# Nanobody edits at the surface of a ubiquitin-conjugating enzyme

The target was a ubiquitin-conjugating enzyme from *Carpediemonas membranifera*.

Target sequence: MGEDSQMHSRNETMSRIMRDLMKMHSDSPPGISAAPVSDDIMHWQAIILGPEDTPWENGIFELTVDFPDDYPHKPPRFKFVTNMYHPNIYVDGSICLDILQTNWSSVYDISAVLNSIRSLLTDPNPNSPANVEAARLFVTDKDAYEQQVFRCVQLSLA

Starting nanobody, numbered sequentially along the chain: QVQLVETGGGLVQPGGSLRLSCAASGFLFDNTLVGWARQVPGKGLEWVSYIFSDDMTFYQDSVKGRFTISRDNAKSTVYLQMNSLKPEDTAVYYCATITLDPDTGEVTDSWGQGTQVTVSS

The predicted pose of the binder on its target:
Amino acid sequence: MGEDSQMHSRNETMSRIMRDLMKMHSDSPPGISAAPVSDDIMHWQAIILGPEDTPWENGIFELTVDFPDDYPHKPPRFKFVTNMYHPNIYVDGSICLDILQTNWSSVYDISAVLNSIRSLLTDPNPNSPANVEAARLFVTDKDAYEQQVFRCVQLSLA
Amino acid sequence: QVQLVETGGGLVQPGGSLRLSCAASGFLFDNTLVGWARQVPGKGLEWVSYIFSDDMTFYQDSVKGRFTISRDNAKSTVYLQMNSLKPEDTAVYYCATITLDPDTGEVTDSWGQGTQVTVSS
């Protein structure tokens, strides 16, 4: 192609997002789903189901996924729309997870990130809290913590 | 390696219709997403419509109700029927496929060379 490198870069991002979409449509892992919301392939909705046999069971948690213009070199922004009570999820729904920040790699796809977020629900990192009260309860009063998680699950179903 | 050939572009008056065809050589549509993207003058590349191997379809809101994607698996061909065309539909239209290799899990894409659609009175 005798065209400028900017055209090639835009095709790279679009091609990669379409590849992620193909994988999600054809080979969706259990407990997660994601697809574009509307006419803009750069903005997706995702759903994470609470893992069975955990306090999160039966929860239906909605996220937005916003791709940057230089995806996959930079991670997408994943943000919960559902109100969450979790040590590593900010009140505004932002997620404190290392693969979304300093440990991002272009080899991760949307499926891998959603799986990691789902695993984070049951394996929080109390040493990097986004919600200090949730992190404190997780460590010091597991029954009170799980009561708050149960309330969160119930509200996700309303 | 999949080769894609678009046909059907051209000059049309506002309100008119065109049908784009994308013939794919040498493959079955299994495990394949096929779609149309367009390069609008002065803007970036945007997806217009796509169809999955199970016939699930997606349309950009600005073309919904006016454009219809369909396919003929026996001919390895995907069509984009464009009705009620507007000047803002003027673009180079590209066909693209994205194929998942079921043995390796690799995802590969192929793009056509594009066909010009011009909507002008």
């Amino acid at each position: 192609m005798g065209e400028d490198s900017q055209m090639h870069s835009r095709n790279e991002t679009m091609s990669r997002i379409m590849r992620d979409l193909m994988k999600m449509h054809s080979d969706s892992p259990p407990g997660i789903s994601a697809a574009p919301v509307s006419d803009d392939i750069m903005h997706w909705q995702a759903i994470i189901l609470g893992p069975e046999d955990t306090p999160w069971e039966n929860g239906i948690f909605e996220l937005t996924v916003d791709f940057p213009d230089d995806y996959p070199h930079k991670p997408p922004r994943f943000k919960f729309v559902t109100n969450m009570y979790h040590p590593n999820i900010y009140v505004d729904g932002s997620i404190c997870l290392d693969i979304l920040q300093t440990n991002w790699s272009s080899v991760y796809d949307i499926s891998a990130v959603l799986n990691s977020i789902r695993s984070l629900l049951t394996d929080p990192n109390p040493n990097s809290p986004a919600n200090v009260e949730a992190a404190r309860l997780f460590v010091t009063d597991k029954d009170a913590y799980e009561q708050q998680v149960f309330r969160c699950v119930q509200l996700s179903l309303a | 390696q999949v080769q894609l050939v678009e046909t059907g572009g051209g000059l049309v008056q506002p309100g008119g219709s065109l049908r784009l065809s994308c013939a794919a050589s040498g493959f079955l549509f299994d495990n394949t997403l096929v779609g149309w993207a367009r390069q609008v003058p002065g803007k970036g590349l945007e997806w217009v419509s796509y169809i999955f191997s199970d016939d699930m379809t997606f349309y950009q809101d600005s073309v919904k109700g006016r454009f219809t994607i369909s396919r003929d698996n026996a001919k390895s061909t995907v069509y984009l029927q464009m009705n009620s065309l507007k000047p803002e539909d003027t673009a180079v239209y590209y066909c693209a496929t994205i194929t998942l290799d079921p043995d390796t899990g690799e995802v590969t894409d192929s793009w056509g060379q594009g066909t010009q659609v011009t909507v002008s009175s």

All structures were predicted, and each outcome came from comparing modelled interfaces rather than from measurement.

## CDR2 and CDR3 along the target helix

The first mutant was D54->T/M56->Y. In the binder's CDR2, D54 hydrogen-bonded to target H25 and M56 packed against it. Computed binding fell below that of the starting baseline, and no reliable pose emerged. Shortening a hydrogen-bond partner while enlarging its neighbor may have spoiled the fit around H25.

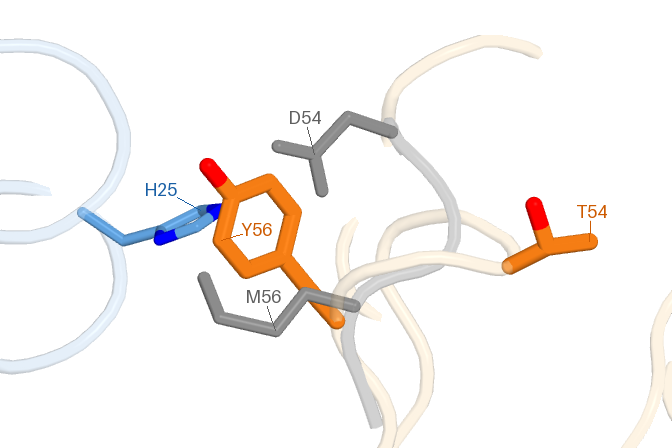
D54->T/M56->Y overlaid on the earlier pose at target H25, with old side chains gray, new ones orange and target residues blue. The close-ups each come from a single predicted structure, whose polar contacts are dashed; the description keeps to bonds found in a majority of the models.

T108->I/D109->N altered CDR3, where T108 grazed target R19 and D109 made a salt bridge to R19 and a hydrogen bond to S15. This mutant was predicted to bind worse. Its placement was uncertain, but neutral asparagine cannot form a salt bridge, a plausible cost.

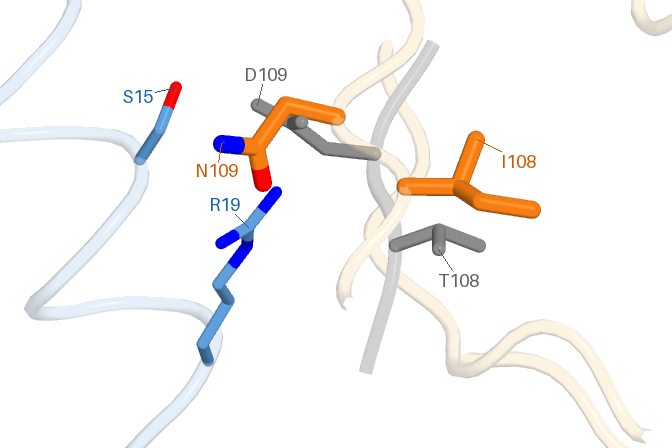
T108->I/D109->N overlaid on the earlier pose near target S15 and R19.

Before F52->Y/F58->L, binder F52 lay against target L21 and H25, while F58 only brushed S38 and D39. The pair was computed to be unfavorable and gave no dependable pose. An added hydroxyl may have been poorly accommodated beside L21, although the edits were not separated.

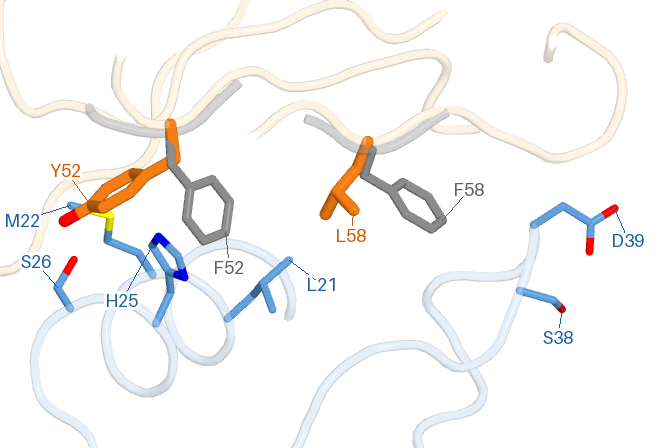
F52->Y/F58->L overlaid on the earlier pose near target L21, H25, S38 and D39.

Y50->V/T108->D replaced a binder ring resting on target M18 and L21, and the threonine at the edge of R19. Computed binding was essentially unchanged, so the baseline stayed. V50 kept only M18, and D108 remained peripheral. New framework contacts, Y94 with target M7 and W111 with M14, may have offset the lost packing.

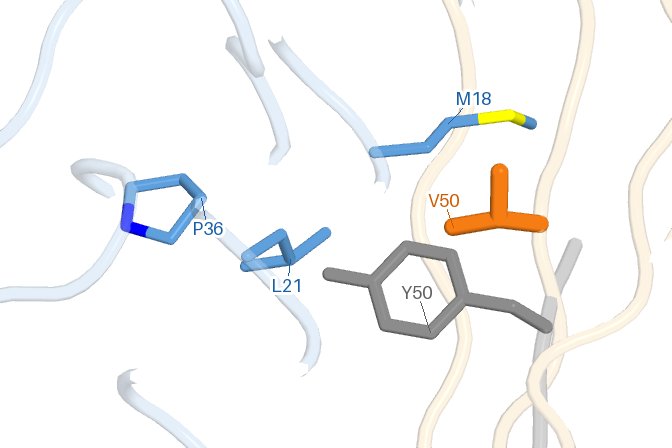
Y50->V with target M18, L21 and P36.

## CDR3 around target M18, R19 and M22

V107->W enlarged a binder residue that packed on target R19 and K23. Predicted binding was weaker. The model could not place this mutant with confidence, leaving it unclear how the indole was accommodated in this background.

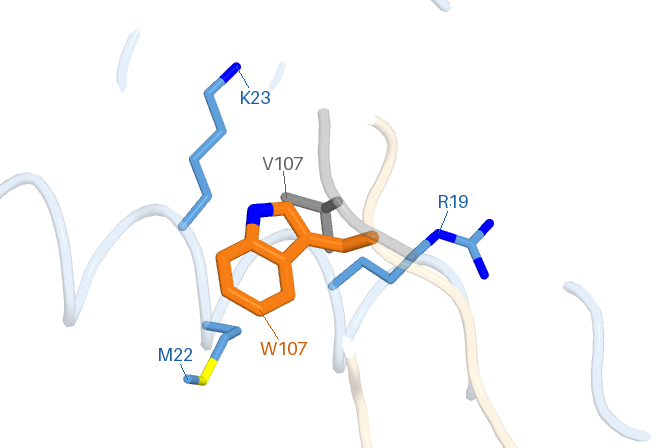
V107->W with target R19, M22 and K23.

Y50->W/D109->Y changed both the binder ring against target M18 and L21 and the aspartate paired with S15 and R19. The mutant scored below the baseline, without a trustworthy pose. Removing the charge opposite R19 was again a possible cause, as was the added bulk at either site.

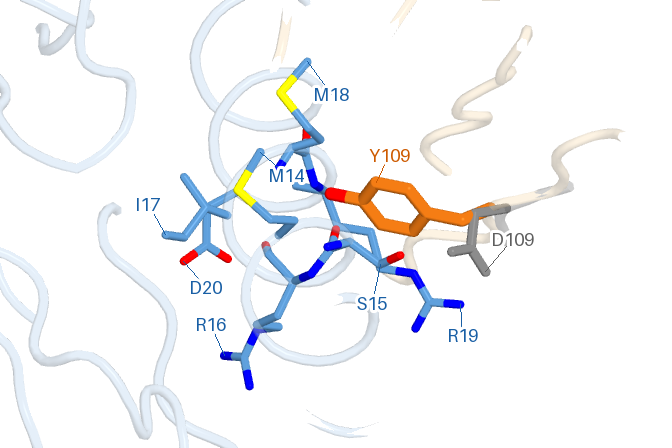
D109->Y overlaid on the earlier pose beside target M14 through D20.

I98->V trimmed one carbon from a binder side chain that sat against target M18, R19 and M22. Computed binding went up, and this mutant became the baseline. V98 retained those partners, and binder V107 now reached M22 as well. The smaller side chain probably let CDR3 settle closer to the helix.

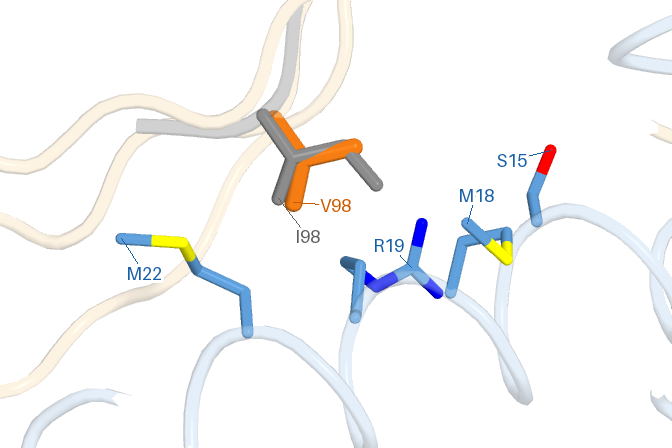
I98->V with target S15, M18, R19 and M22.

V107->W/T108->S was made on the V98 background, where binder V107 touched target R19 and M22 and T108 scarcely reached R19. Predicted binding was much stronger, and both edits were carried forward. W107 covered R19 and M22, while S108 had no persistent contact. Binder V98 and D109 gained packing on target S15, and L33 on M22; Y50 left M18, and F52 and V98 left M22.

An indole offers a broad face to arginine and methionine side chains. Since V107->W alone had been unfavorable, any benefit from it apparently depended on V98, S108 or both.

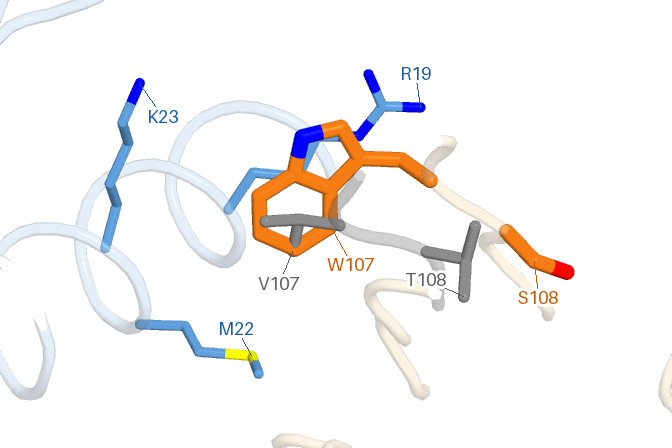
V107->W/T108->S with target R19, M22 and K23.

T97->N changed a binder residue in marginal contact with target M18. The mutant scored level with the baseline and was not retained. N97 was equally marginal, suggesting that this position contributed little directly.

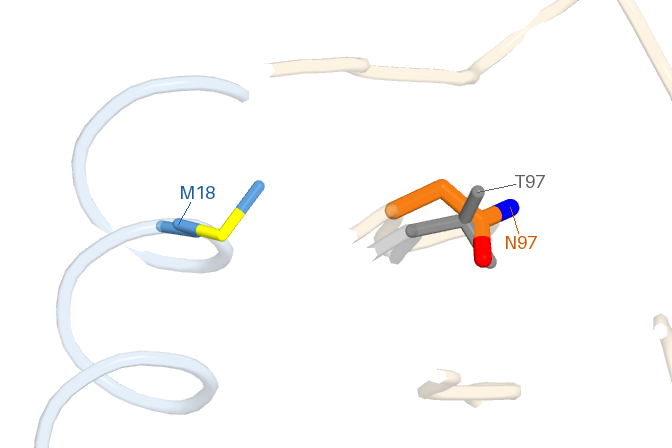
T97->N beside target M18.

## CDR1 and CDR2 between the helix and the S38–I41 loop

Y50->W was next made alone, with binder Y50 now packed on target L21 and I41. Computed binding went down sharply. W50 contacted M18 instead, and binder V98 exchanged target S15 for M22. The larger ring probably could not occupy the tyrosine's place between helix and loop.

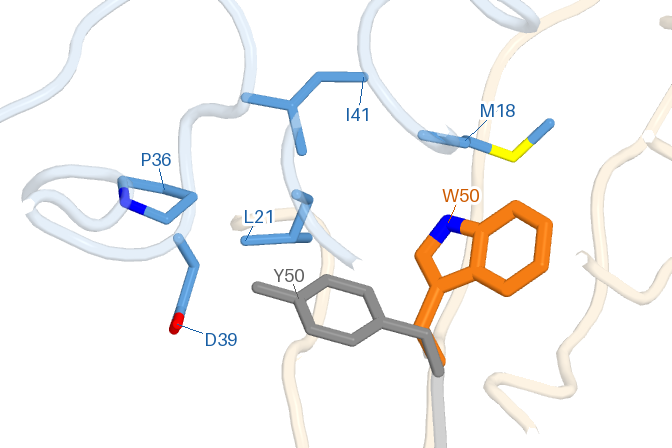
Y50->W with target M18, L21, P36, D39 and I41.

In L33->D/Y59->N, the binder's CDR1 leucine had packed on target M18, L21 and M22, whereas Y59 had hardly touched D39. The combination was computed to be strongly unfavorable, and no reliable pose was found. Burying a carboxylate against this hydrophobic patch was the likelier problem, though Y59->N may have contributed.

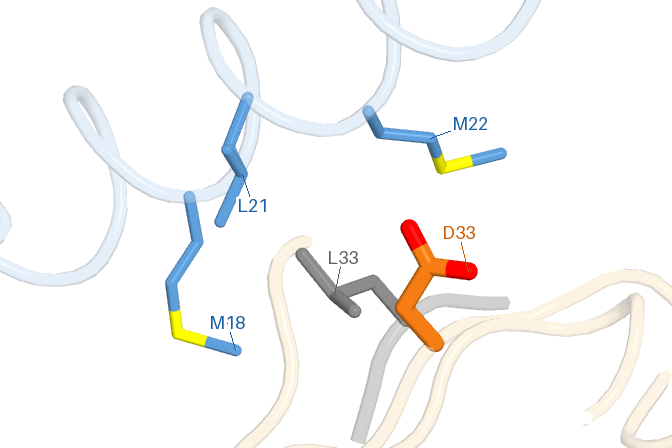
L33->D overlaid on the earlier pose at target M18, L21 and M22.

G35->L/F58->H edited a binder glycine that barely reached target M18 and a phenylalanine that then had no stable contact. This mutant was predicted to bind better and became the baseline. L35 packed on M18, which binder W47 no longer touched, while H58 stayed uninvolved. Leucine plausibly filled space left by glycine, but its effect was not isolated.

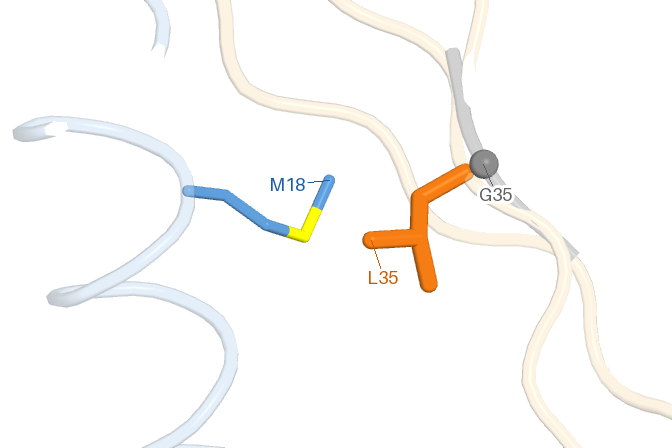
G35->L beside target M18.

L33->F/F52->Y enlarged binder L33, on target M18, L21 and M22, and F52, on L21 and H25. The mutant scored far below the baseline. Both new rings kept the old partners, and the binder gained contacts from V98 to M22 and from W107 to K23 and S26. However, Y50 lost L21, and D54 and M56 both lost H25, suggesting that the extra bulk displaced CDR2.

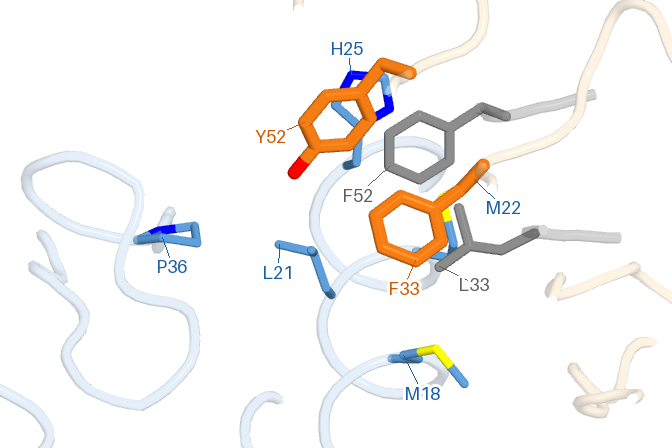
L33->F/F52->Y with target M18, L21, M22, H25 and P36.

L35->G/W107->L shrank the binder side chains on target M18 and on R19 and M22, respectively. Predicted binding was much weaker. G35 made no lasting contact, while L107 kept its partners and added a backbone hydrogen bond to R19. Binder W47 and Y50 moved onto M18 and H58 onto S38, but Y94 lost M7, A96 lost M18 and V98 lost S15. The rearrangement apparently did not compensate for the reduced hydrophobic surface.

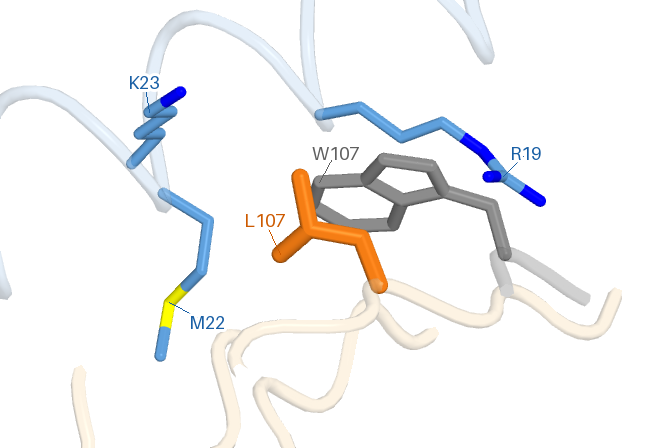
W107->L with target R19, M22 and K23.

L33->Y alone replaced the binder leucine facing target M18, L21 and M22. Computed binding dropped steeply, and the pose was uncertain. Together with the F33 mutant, this suggested that the patch accommodated aromatic rings poorly.

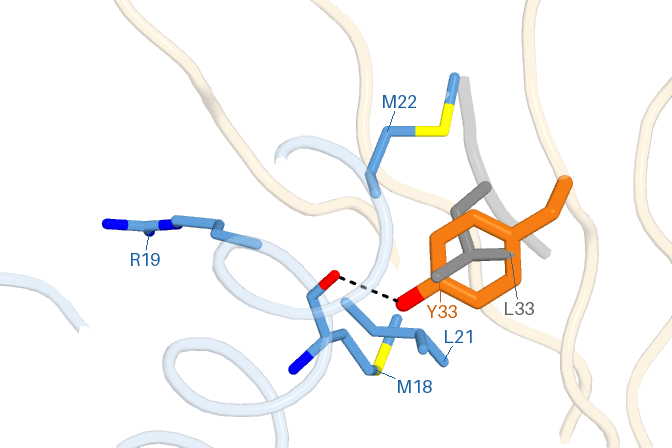
L33->Y overlaid on the earlier pose near target M18, R19, L21 and M22.

L33->I/H58->F exchanged the same leucine for its isomer and restored phenylalanine where binder H58 had made no consistent contact. The pair was computed to be favorable and formed the new baseline. I33 kept target M18, L21 and M22, F58 packed on D39, and binder K64 gained a salt bridge to D39. Better engagement of the loop, a closer fit on the helix or both could have been responsible.

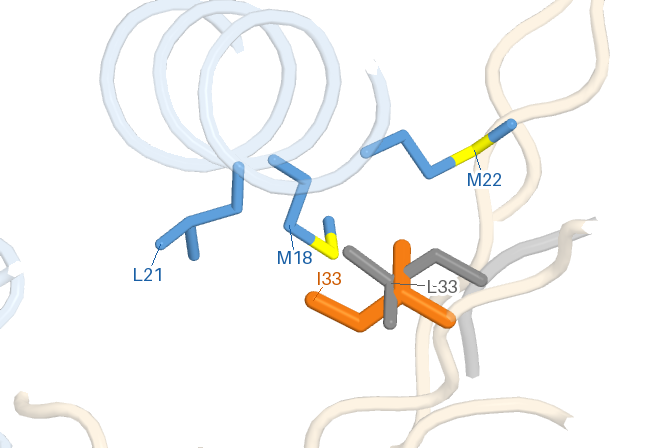
L33->I with target M18, L21 and M22.

Y50->P/F58->W altered the binder's contacts with that loop: Y50 hydrogen-bonded to the backbone of target D39 and packed on I41, and F58 lay against D39. The mutant was predicted to bind worse. P50 only grazed I41, and W58 shifted to L21 and P36. Binder L45 traded packing on M14 for a backbone hydrogen bond to R10, while L35 gained M14 and F52 gained M22. Loss of the loop contacts probably outweighed these gains, and proline may also have strained the binder's strand.

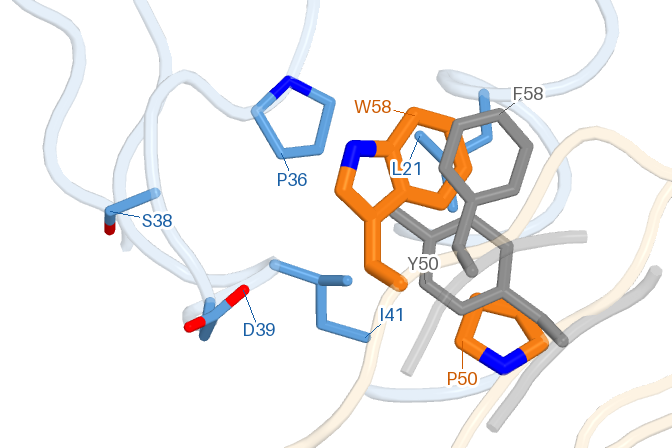
Y50->P/F58->W with target L21, P36, S38, D39 and I41.

## The interface as a whole

The best design carried L33->I/G35->L/I98->V/V107->W/T108->S. Its interface was modelled with confidence, and it was predicted to bind far better than the starting nanobody.

Final sequence: QVQLVETGGGLVQPGGSLRLSCAASGFLFDNTIVLWARQVPGKGLEWVSYIFSDDMTFYQDSVKGRFTISRDNAKSTVYLQMNSLKPEDTAVYYCATVTLDPDTGEWSDSWGQGTQVTVSS

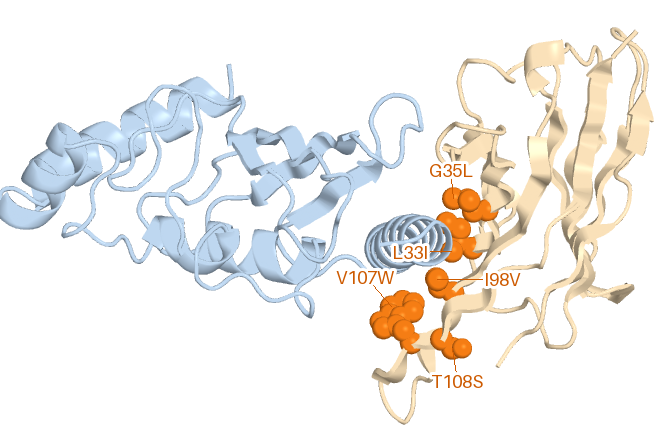
The final complex, with the target pale blue, the binder pale orange and side chains that differ from the start as orange spheres.

The predictions favored closely fitted aliphatic side chains against the target's M18, L21 and M22 patch: isoleucine or leucine at binder position 33, leucine at 35 and valine at 98. At target R19, they favored keeping the D109 salt bridge and adding W107, the latter only in designs that also carried V98 and S108.

Around this core, the preferred design held target H25 with binder F52, D54 and M56, and the D39–I41 loop with aromatic W47, Y50 and F58, the Y59 backbone and positively charged K64. Binder framework residues A37, Q39, L45 and W111 covered the helix from M7 to S15, though they were never varied.

The clearest edits to avoid, each computed to be unfavorable alone, were tyrosine at binder position 33 and tryptophan at 50. Paired edits also argued, less directly, against aspartate or phenylalanine at 33, tyrosine at 52, proline at 50 and removal of the negative charge at 109.